# A two-helix minibinder on a cystatin-like surface

The surface this binder covers is largely nonpolar: a helical stretch near the target's N-terminus, a glycine- and valine-containing loop, a strand running into a second loop, and a tryptophan near the C-terminus. It belongs to a cystatin-like protein from the elephant shark, Callorhinchus milii. Nothing here is measured at the bench; all structures and effects on binding are computed.

Target sequence: MANKWLWLSIAFSVAFCHPSTDDQPMVGVAIRIDPTSAEAQKAAQYAMKEYNKNCNSSYLLNMISIVSAKSQIVAGLKYYLTVQVEETNCLCGSNGTLEHCSPRYGGYGKVLLCDFQVYYIPWLDSVELIASNCQA

Starting binder, 89 residues: SEELRAVERQMRKVARQYKKAMRMIAALLGRVRDQLKQISPSDRETRRNLRRSAKQLKRAMAREKAAYARNSRILEEMRREVLEELAAQ

In silico complex, binder last:
Amino acid sequence: MANKWLWLSIAFSVAFCHPSTDDQPMVGVAIRIDPTSAEAQKAAQYAMKEYNKNCNSSYLLNMISIVSAKSQIVAGLKYYLTVQVEETNCLCGSNGTLEHCSPRYGGYGKVLLCDFQVYYIPWLDSVELIASNCQA
Amino acid sequence: SEELRAVERQMRKVARQYKKAMRMIAALLGRVRDQLKQISPSDRETRRNLRRSAKQLKRAMAREKAAYARNSRILEEMRREVLEELAAQ
Repeated sequence: MANKWLWLSIAFSVAFCHPSTDDQPMVGVAIRIDPTSAEAQKAAQYAMKEYNKNCNSSYLLNMISIVSAKSQIVAGLKYYLTVQVEETNCLCGSNGTLEHCSPRYGGYGKVLLCDFQVYYIPWLDSVELIASNCQA
Repeated sequence: SEELRAVERQMRKVARQYKKAMRMIAALLGRVRDQLKQISPSDRETRRNLRRSAKQLKRAMAREKAAYARNSRILEEMRREVLEELAAQ
């Protein structure tokens, strides 16, 4: 009568539950990576999605370009990204997608710089935005 | 049986996830070794930090191995119980 199939699902889910492996500040070597690389692009797209989802700005921000990118090998990968962004005409909290938003000032508005830190553990499929700062 | 095939499918999935994890951790260890080759032997602080990164990756490898061993034991027990039920039919 034991529900073995419930255990199968639980065992798989528990195997993905990973405690932090980085209990102390780590000083690794942050090495510059190509901002146009798939690695940098994916990390920046994740950071932008999370930044917008959390309504950190009144208007959704659109990524223009990645100015610089660095990676640091710790217990996984930590990315340091500087991204050029612009405000869109879409209010945060709307159900619209970014692809249907236009630049808020018709492309003549002020460009913002955002610094993001993204922590990625590839073997756990774990990604987290751990720091963000966008300057007007 | 459907139950047996499901357990064996899950065993293969767990094994594939483990192999992937080992390859990804090994790849990062290789990148740390490459970085150590590029850093001056006299830069002791940077080399120490890189060796710490390698140690943390080796710890991650040990944790993934332990998790795989636990999940494999659970799945092997489930497989055994399903086979016993089928044999009782």

Each variant carries two swaps in the binder and is compared with the reference, the best design so far. Because the swaps come in pairs, their individual effects can only be inferred.

## Helix 1 and the aromatic residues

The first variant combines p.Gln17Glu and p.Val32Thr. In the starting design, binder Gln17 rests on target Phe12, and binder Val32 on target Ile73. These swaps are predicted to weaken binding greatly. No reliable pose emerges, so new contacts cannot be read. Putting a charge beside an aromatic ring and a hydroxyl beside an isoleucine may make both sites costlier to bury.

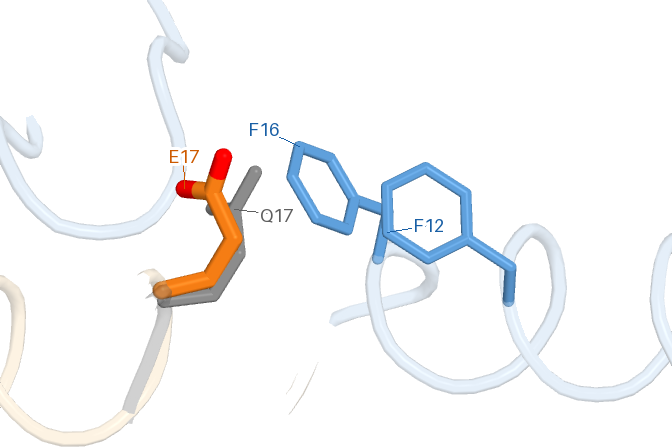
The p.Gln17Glu swap, overlaid on the reference pose near target Phe12 and Phe16, with the old side chain gray, the new one orange and target residues blue. The close-ups each come from a single predicted structure, whose polar contacts are dashed; the text counts only contacts that most of the models share.

Next come p.Met24Asn and p.Gln56Leu. Binder Met24 lies against target Pro122 and Trp123, while binder Gln56 only grazes target Ala75. Once both are made, the modelled interaction is greatly strengthened, and this variant becomes the reference. Asn24 keeps the same partners, and Leu56 settles on target Val27. Binder Asn49, Leu50 and Arg52 gain contacts with target Met26, Gly28 and Pro25, respectively, while binder Leu75 leaves target Leu8. Leucine plausibly helps seat helix 2 on this nonpolar loop, though Asn24 may contribute too.

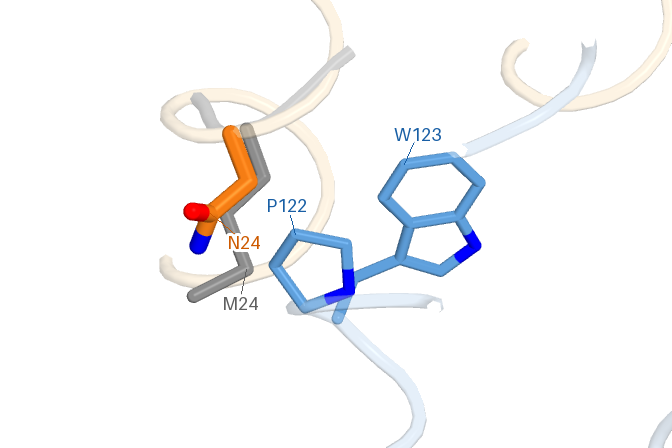
The p.Met24Asn swap beside target Pro122 and Trp123.

With p.Lys20His and p.Ala60Asp, the positions changed are binder Lys20, which forms a salt bridge with target Asp125, and binder Ala60, which brushes target Trp123. The predicted effect on target engagement is a sharp reduction, with no dependable pose. Histidine is shorter than lysine and mostly neutral, so it probably gives up the salt bridge, while aspartate brings a charge to the tryptophan's side.

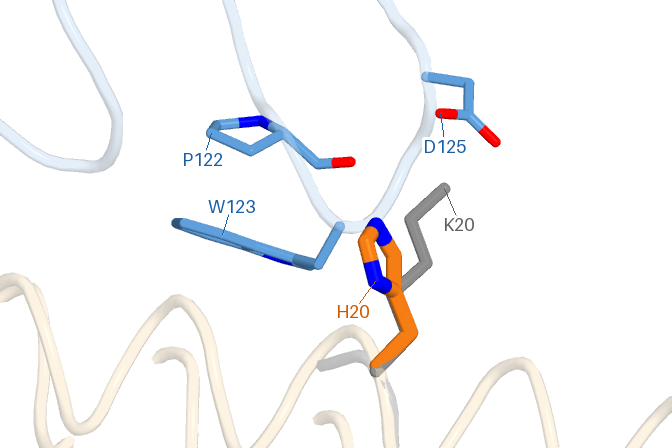
The p.Lys20His swap, overlaid on the reference pose near target Pro122, Trp123 and Asp125.

The following variant has p.Ala21Tyr and p.Arg63Leu. Binder Ala21 sits against target Trp123; binder Arg63 has no consistent partner on the target. Per the model, the pair probably lowers affinity a great deal, and the binder's placement becomes uncertain. An alanine already touching the tryptophan may leave little room for a larger side chain.

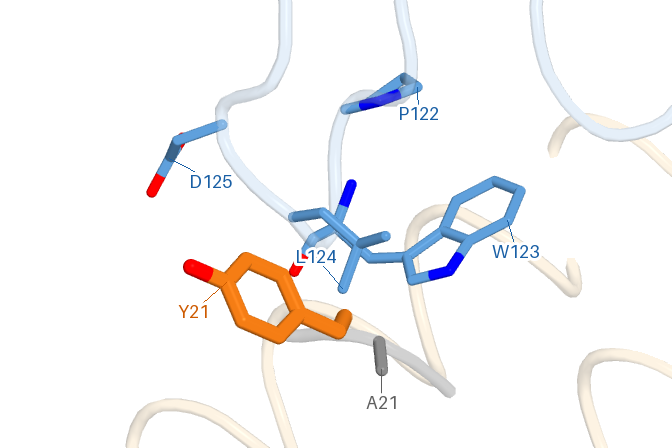
The p.Ala21Tyr swap, overlaid on the reference pose near target Pro122, Trp123, Leu124 and Asp125.

## Along the target's loops and strand

Consider p.Leu50Phe with p.Leu75Gln. Binder Leu50 covers target Gly28 and Val29, whereas binder Leu75 now makes no lasting target contact. If these swaps were made, binding would be expected to be severely compromised. The model finds no convincing pose. A rigid ring may fit the loop less well than leucine does, and glutamine could disturb packing between the binder's own helices.

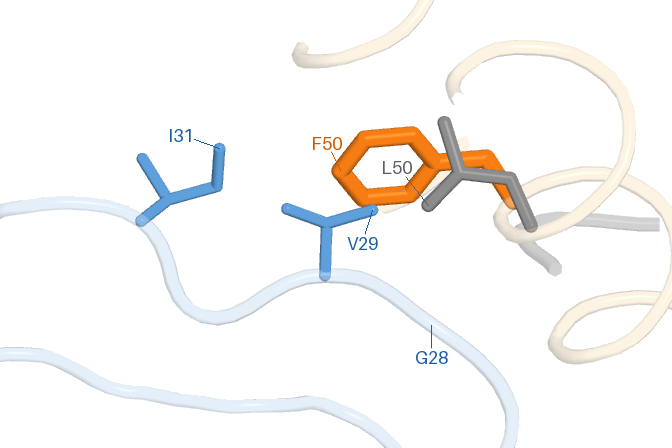
The p.Leu50Phe swap beside target Gly28, Val29 and Ile31.

Another variant pairs p.Leu28Met with p.Arg63Tyr. Binder Leu28 spans target Gly76, Leu77 and Trp123, while binder Arg63 lacks a steady contact. The pair is predicted to weaken binding greatly, leaving the pose unresolved. Methionine is also nonpolar, so if position 28 is responsible, leucine's branched shape may matter. However, both variants that replace Arg63 fare badly, and an indirect role for it remains possible.

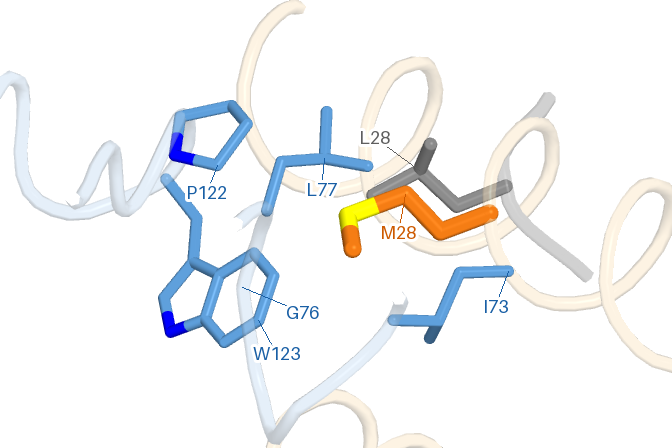
The p.Leu28Met swap among target Ile73, Gly76, Leu77, Pro122 and Trp123.

Now take p.Ala6Lys and p.Leu28Gln. Binder Ala6 has no regular target contact in the reference, and binder Leu28 occupies the site just described. Once these are made, the computed interaction is badly undermined, and no trustworthy pose remains. Glutamine is the likelier cause, since it lacks leucine's shape and brings an amide into nonpolar surroundings.

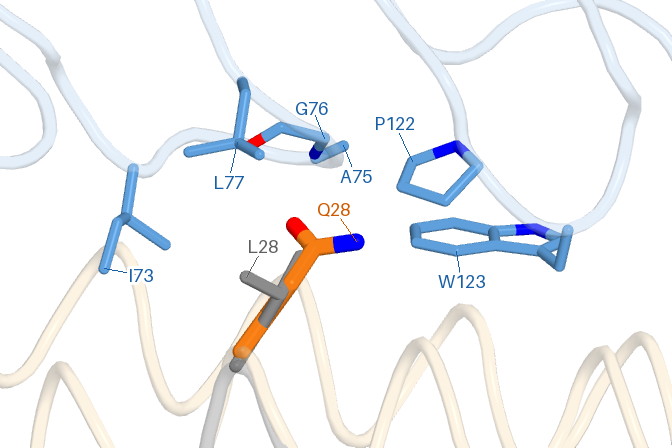
The p.Leu28Gln swap, overlaid on the reference pose near target Ile73, Gly76, Leu77 and Trp123.

The swaps p.Ser53Gln and p.Glu64Ala both fall in helix 2. Binder Ser53 hydrogen-bonds to the backbone of target Ile73, and binder Glu64 leans on target Trp123. Predicted target engagement is far below the reference, without a well-defined pose. A hydrogen bond made at serine's short reach is probably hard for glutamine to reproduce, and alanine offers the tryptophan less surface.

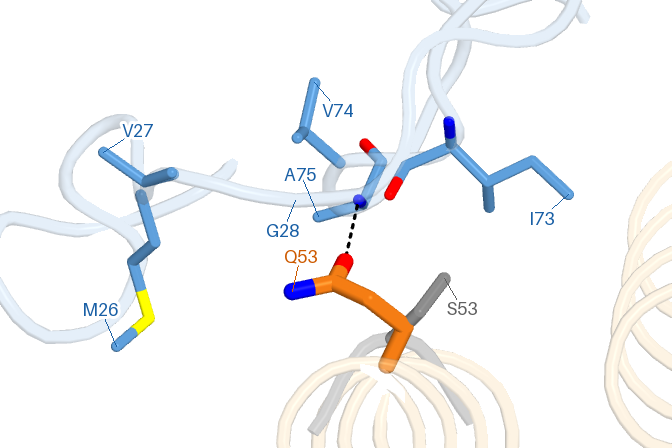
The p.Ser53Gln swap near target Met26 to Gly28 and Ile73 to Ala75.

In helix 1, p.Ala21Met and p.Leu28Asn change two binder residues that touch target Trp123, with Leu28 also reaching target Gly76 and Leu77. The model suggests that they lower affinity sharply, and it cannot place the binder with confidence. Methionine may crowd position 21, as proposed for tyrosine. At position 28, neither polar nor nonpolar replacements have fared well, which suggests a close fit to leucine.

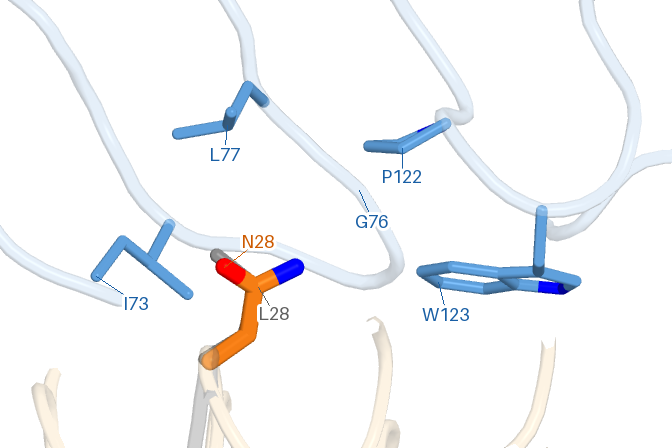
The p.Leu28Asn swap, overlaid on the reference pose near target Ile73, Gly76, Leu77 and Trp123.

## Helix 2, from the Met26 loop to Trp123

Here the swaps are p.Thr46Trp and p.Ala60Val. Binder Thr46 touches target Val29, and binder Ala60 lies at the edge of target Trp123. If both were made, predicted binding would be heavily compromised. There is no reliable pose to inspect. Tryptophan is much the larger increase in bulk and may obstruct the loop, but this pair alone cannot separate its effect from valine's.

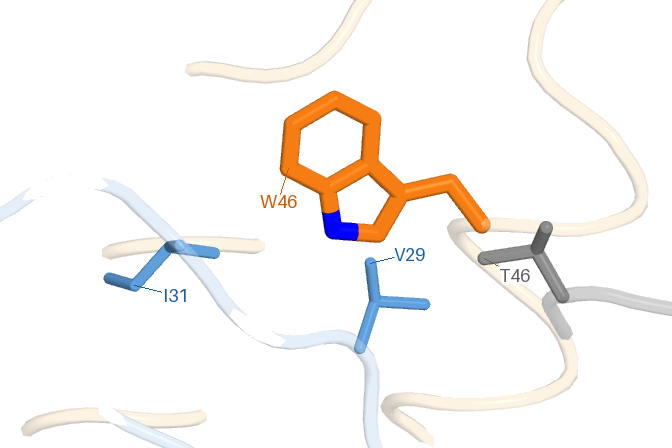
The p.Thr46Trp swap beside target Val29 and Ile31.

The next pair is p.Glu64Arg and p.Leu75Met. Binder Glu64 contacts target Trp123, while binder Leu75 has no steady partner across the interface. Together they are predicted to weaken binding greatly, with the pose left in doubt. Arginine can pack well on tryptophan, so the contacts offer no clear explanation. Reversing the charge on an already basic helix is one possibility.

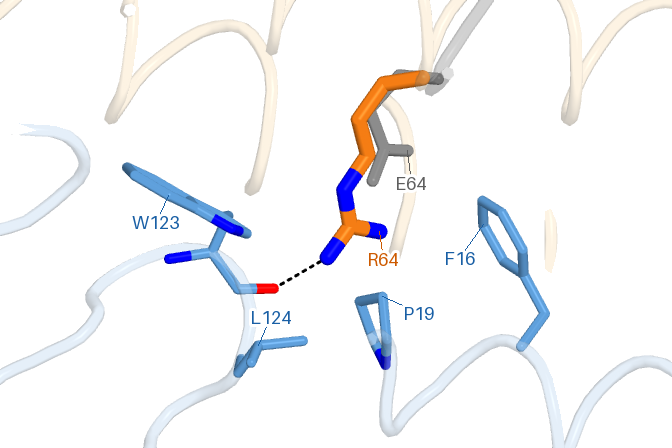
The p.Glu64Arg swap near target Phe16, Pro19, Trp123 and Leu124.

Then come p.Arg52Tyr and p.Ile74Asn. Binder Arg52 lies along target Pro25 and Val27 and hydrogen-bonds to the backbone of target Met26; binder Ile74 makes no consistent target contact. With these swaps made, the modelled interaction is severely undermined and has no settled geometry. Tyrosine probably cannot reproduce arginine's hydrogen bond, and asparagine tends to destabilize helices.

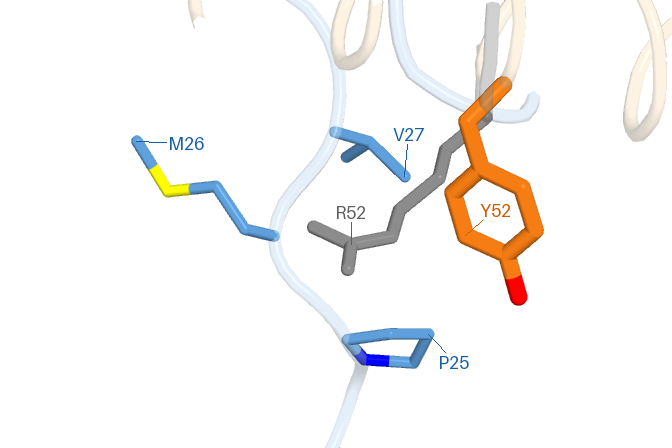
The p.Arg52Tyr swap beside target Pro25, Met26 and Val27.

A further variant joins p.Ile25Val to p.Asn49Asp. Binder Ile25 rests on target Trp123. Binder Asn49 touches target Met26 and shares a backbone-to-backbone hydrogen bond with target Gly28. The computed effect on engagement is a large reduction, and no credible pose is found. Both changes are chemically modest, but valine may leave a gap at the tryptophan, and aspartate may sit poorly near the loop's carbonyls.

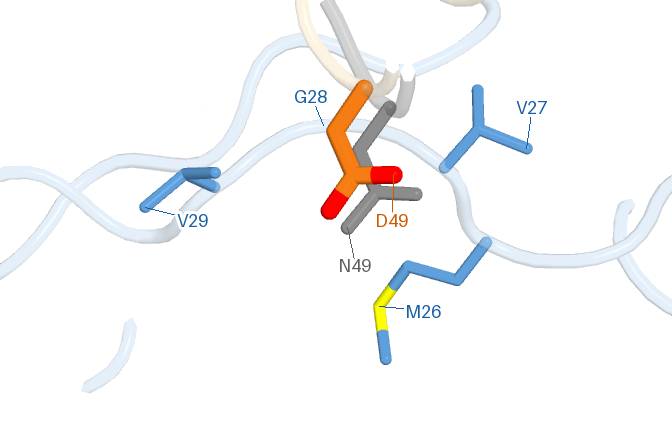
The p.Asn49Asp swap beside target Met26, Val27, Gly28 and Val29.

With p.Leu56Gln and p.Glu64Asp, binder Leu56, which contacts target Val27, returns to its starting identity, and binder Glu64, against target Trp123, is shortened. Per the model, this probably lowers affinity greatly; the pose is again uncertain. The result fits a useful role for Leu56 without isolating it. Aspartate keeps the charge at position 64, so charge alone seems insufficient to explain all the results there.

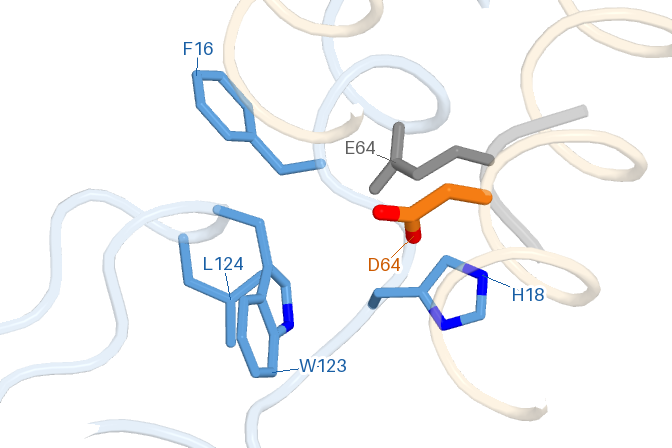
The p.Glu64Asp swap near target Phe16, His18, Trp123 and Leu124.

Both p.Asn49Thr and p.Arg52Glu face the same target loop, where binder Asn49 holds the backbone of Gly28 and binder Arg52 that of Met26. If they were made, binding would be expected to suffer greatly. Thr49 keeps the backbone bond, adds another hydrogen bond to Gly28, and touches target Met26 through Gly28. Binder Ser53 also bonds to Gly28, while binder Leu50 loses contact with it. Glu52, however, merely skims Met26 and Val27. Losing arginine's hydrogen bond and packing plausibly outweighs the additions: extra contacts need not make a better design.

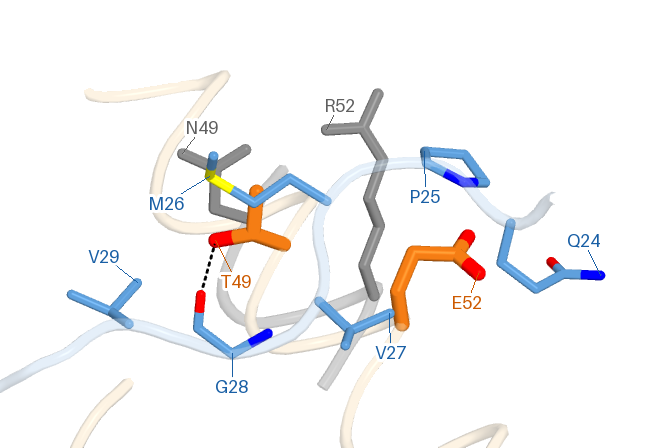
The p.Asn49Thr and p.Arg52Glu swaps along target Gln24 to Val29.

## Around Ile73, Trp123 and Met26

Turn to p.Val32Ala and p.Val82Thr. Binder Val32 sits on target Ile73, and binder Val82 has no regular target contact. The pair is predicted to weaken binding greatly. Ala32 scarcely reaches Ile73, and binder Arg31 loses its contact there as well, although binder Ser53 gains a hydrogen bond to the backbone of target Gly28. Thr82 remains unengaged. Together with the earlier threonine at position 32, this suggests that Ile73 needs a partner both nonpolar and large enough.

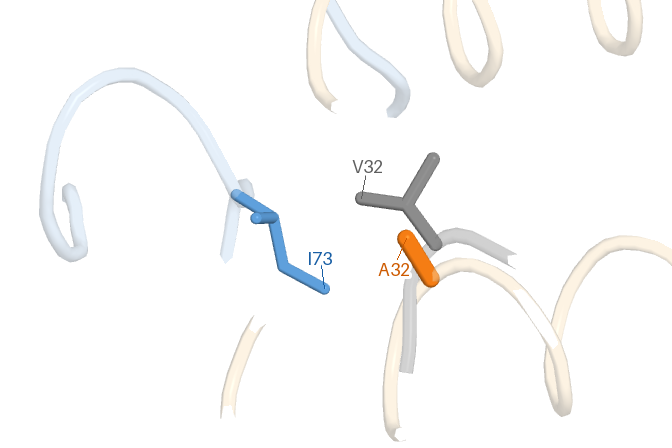
The p.Val32Ala swap beside target Ile73.

Another variant combines p.Thr46Asp with p.Ala60Val. Binder Thr46 touches target Val29, and binder Ala60 only grazes target Trp123. Once these are made, the predicted interaction is strengthened, and the variant becomes the reference. Asp46 stays on Val29, while Val60 now packs against Trp123. Binder Lys20, Leu28 and Asn49 gain packing with target Trp123, Ile73 and Gly28, respectively; binder Arg52 leaves target Pro25. Valine plausibly fills space beside the tryptophan, and aspartate may stabilize the beginning of helix 2. Neither earns sole credit, but the earlier loss with Val60 now points toward its partner, Trp46.

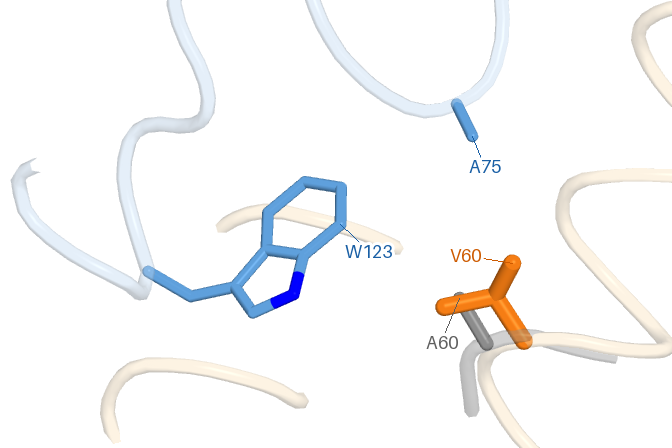
The p.Ala60Val swap beside target Ala75 and Trp123.

On this reference come p.Lys13His and p.Arg52Tyr. Binder Lys13 has no steady target contact, and binder Arg52 still hydrogen-bonds to the backbone of target Met26. The predicted effect on engagement is a steep reduction. His13 finds no partner, and Tyr52 only brushes target Met26 and Val27. Binder Gln10 and Leu75 gain contact with target Leu8, and binder Met78 with target Lys4, apparently without compensating. The missing hydrogen bond is the likeliest cause, consistent with every replacement tried at position 52.

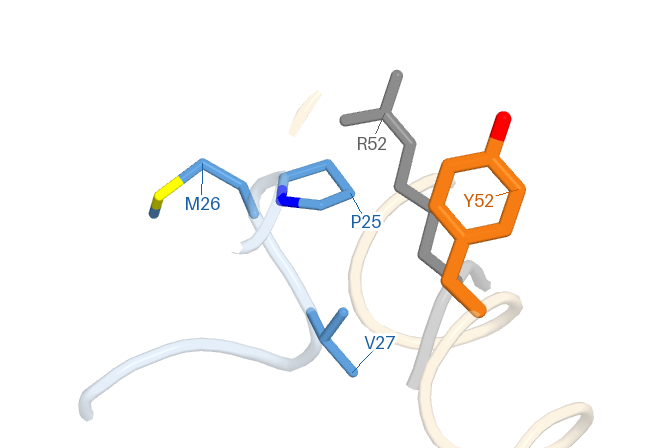
The p.Arg52Tyr swap near target Pro25, Met26 and Val27.

## What this surface asks of a binder

The best design carries p.Met24Asn, p.Thr46Asp, p.Gln56Leu and p.Ala60Val. It is predicted to bind far better than the starting design, with a confidently modelled interface.

Final binder: SEELRAVERQMRKVARQYKKAMRNIAALLGRVRDQLKQISPSDREDRRNLRRSAKLLKRVMAREKAAYARNSRILEEMRREVLEELAAQ

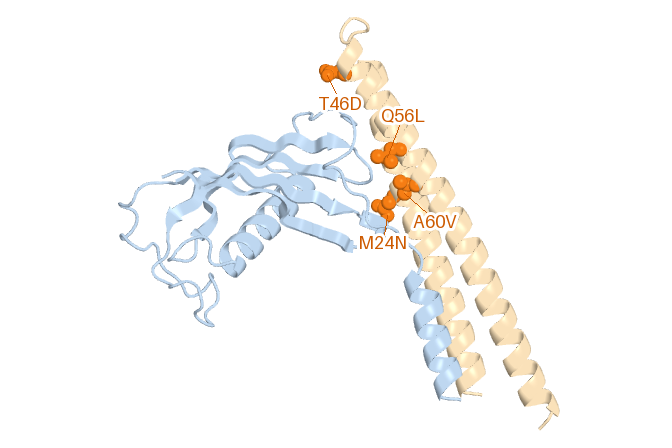
The final complex, with the target pale blue, the binder pale orange and side chains that differ from the start as orange spheres.

The predictions favor a close-fitting collar around target Trp123: a small binder Ala21, branched nonpolar Ile25, Leu28 and Val60, and Asn24 alongside. Binder Lys20 adds packing and a salt bridge to target Asp125. Leu28 also links this patch to target Ile73, where nonpolar Val32 is favored and binder Arg31 packs while reaching target Glu39 and Ser71. Binder Leu56 finishes against target Val74 and Ala75. Farther away, binder Gln10 and Met78 cover the target's N-terminal helix, though neither was varied.

The target's exposed backbone appears to want precisely placed hydrogen bonds, from binder Arg52 to Met26, Asn49 to Gly28 and Ser53 to Ile73. Beside them, binder Leu50 and compact Asp46 cover target Val29.

With the caution that every swap had a partner, the predictions disfavor bulk at binder positions 21, 46 and 50, smaller or more polar residues at 25, 32 and 56, a negative charge at 60, and replacing Lys20, Leu28, Asn49, Arg52 or Ser53. They also favor keeping Glu64, although it is not among the final contacts. Above all, they favor snug packing that leaves the backbone hydrogen bonds intact.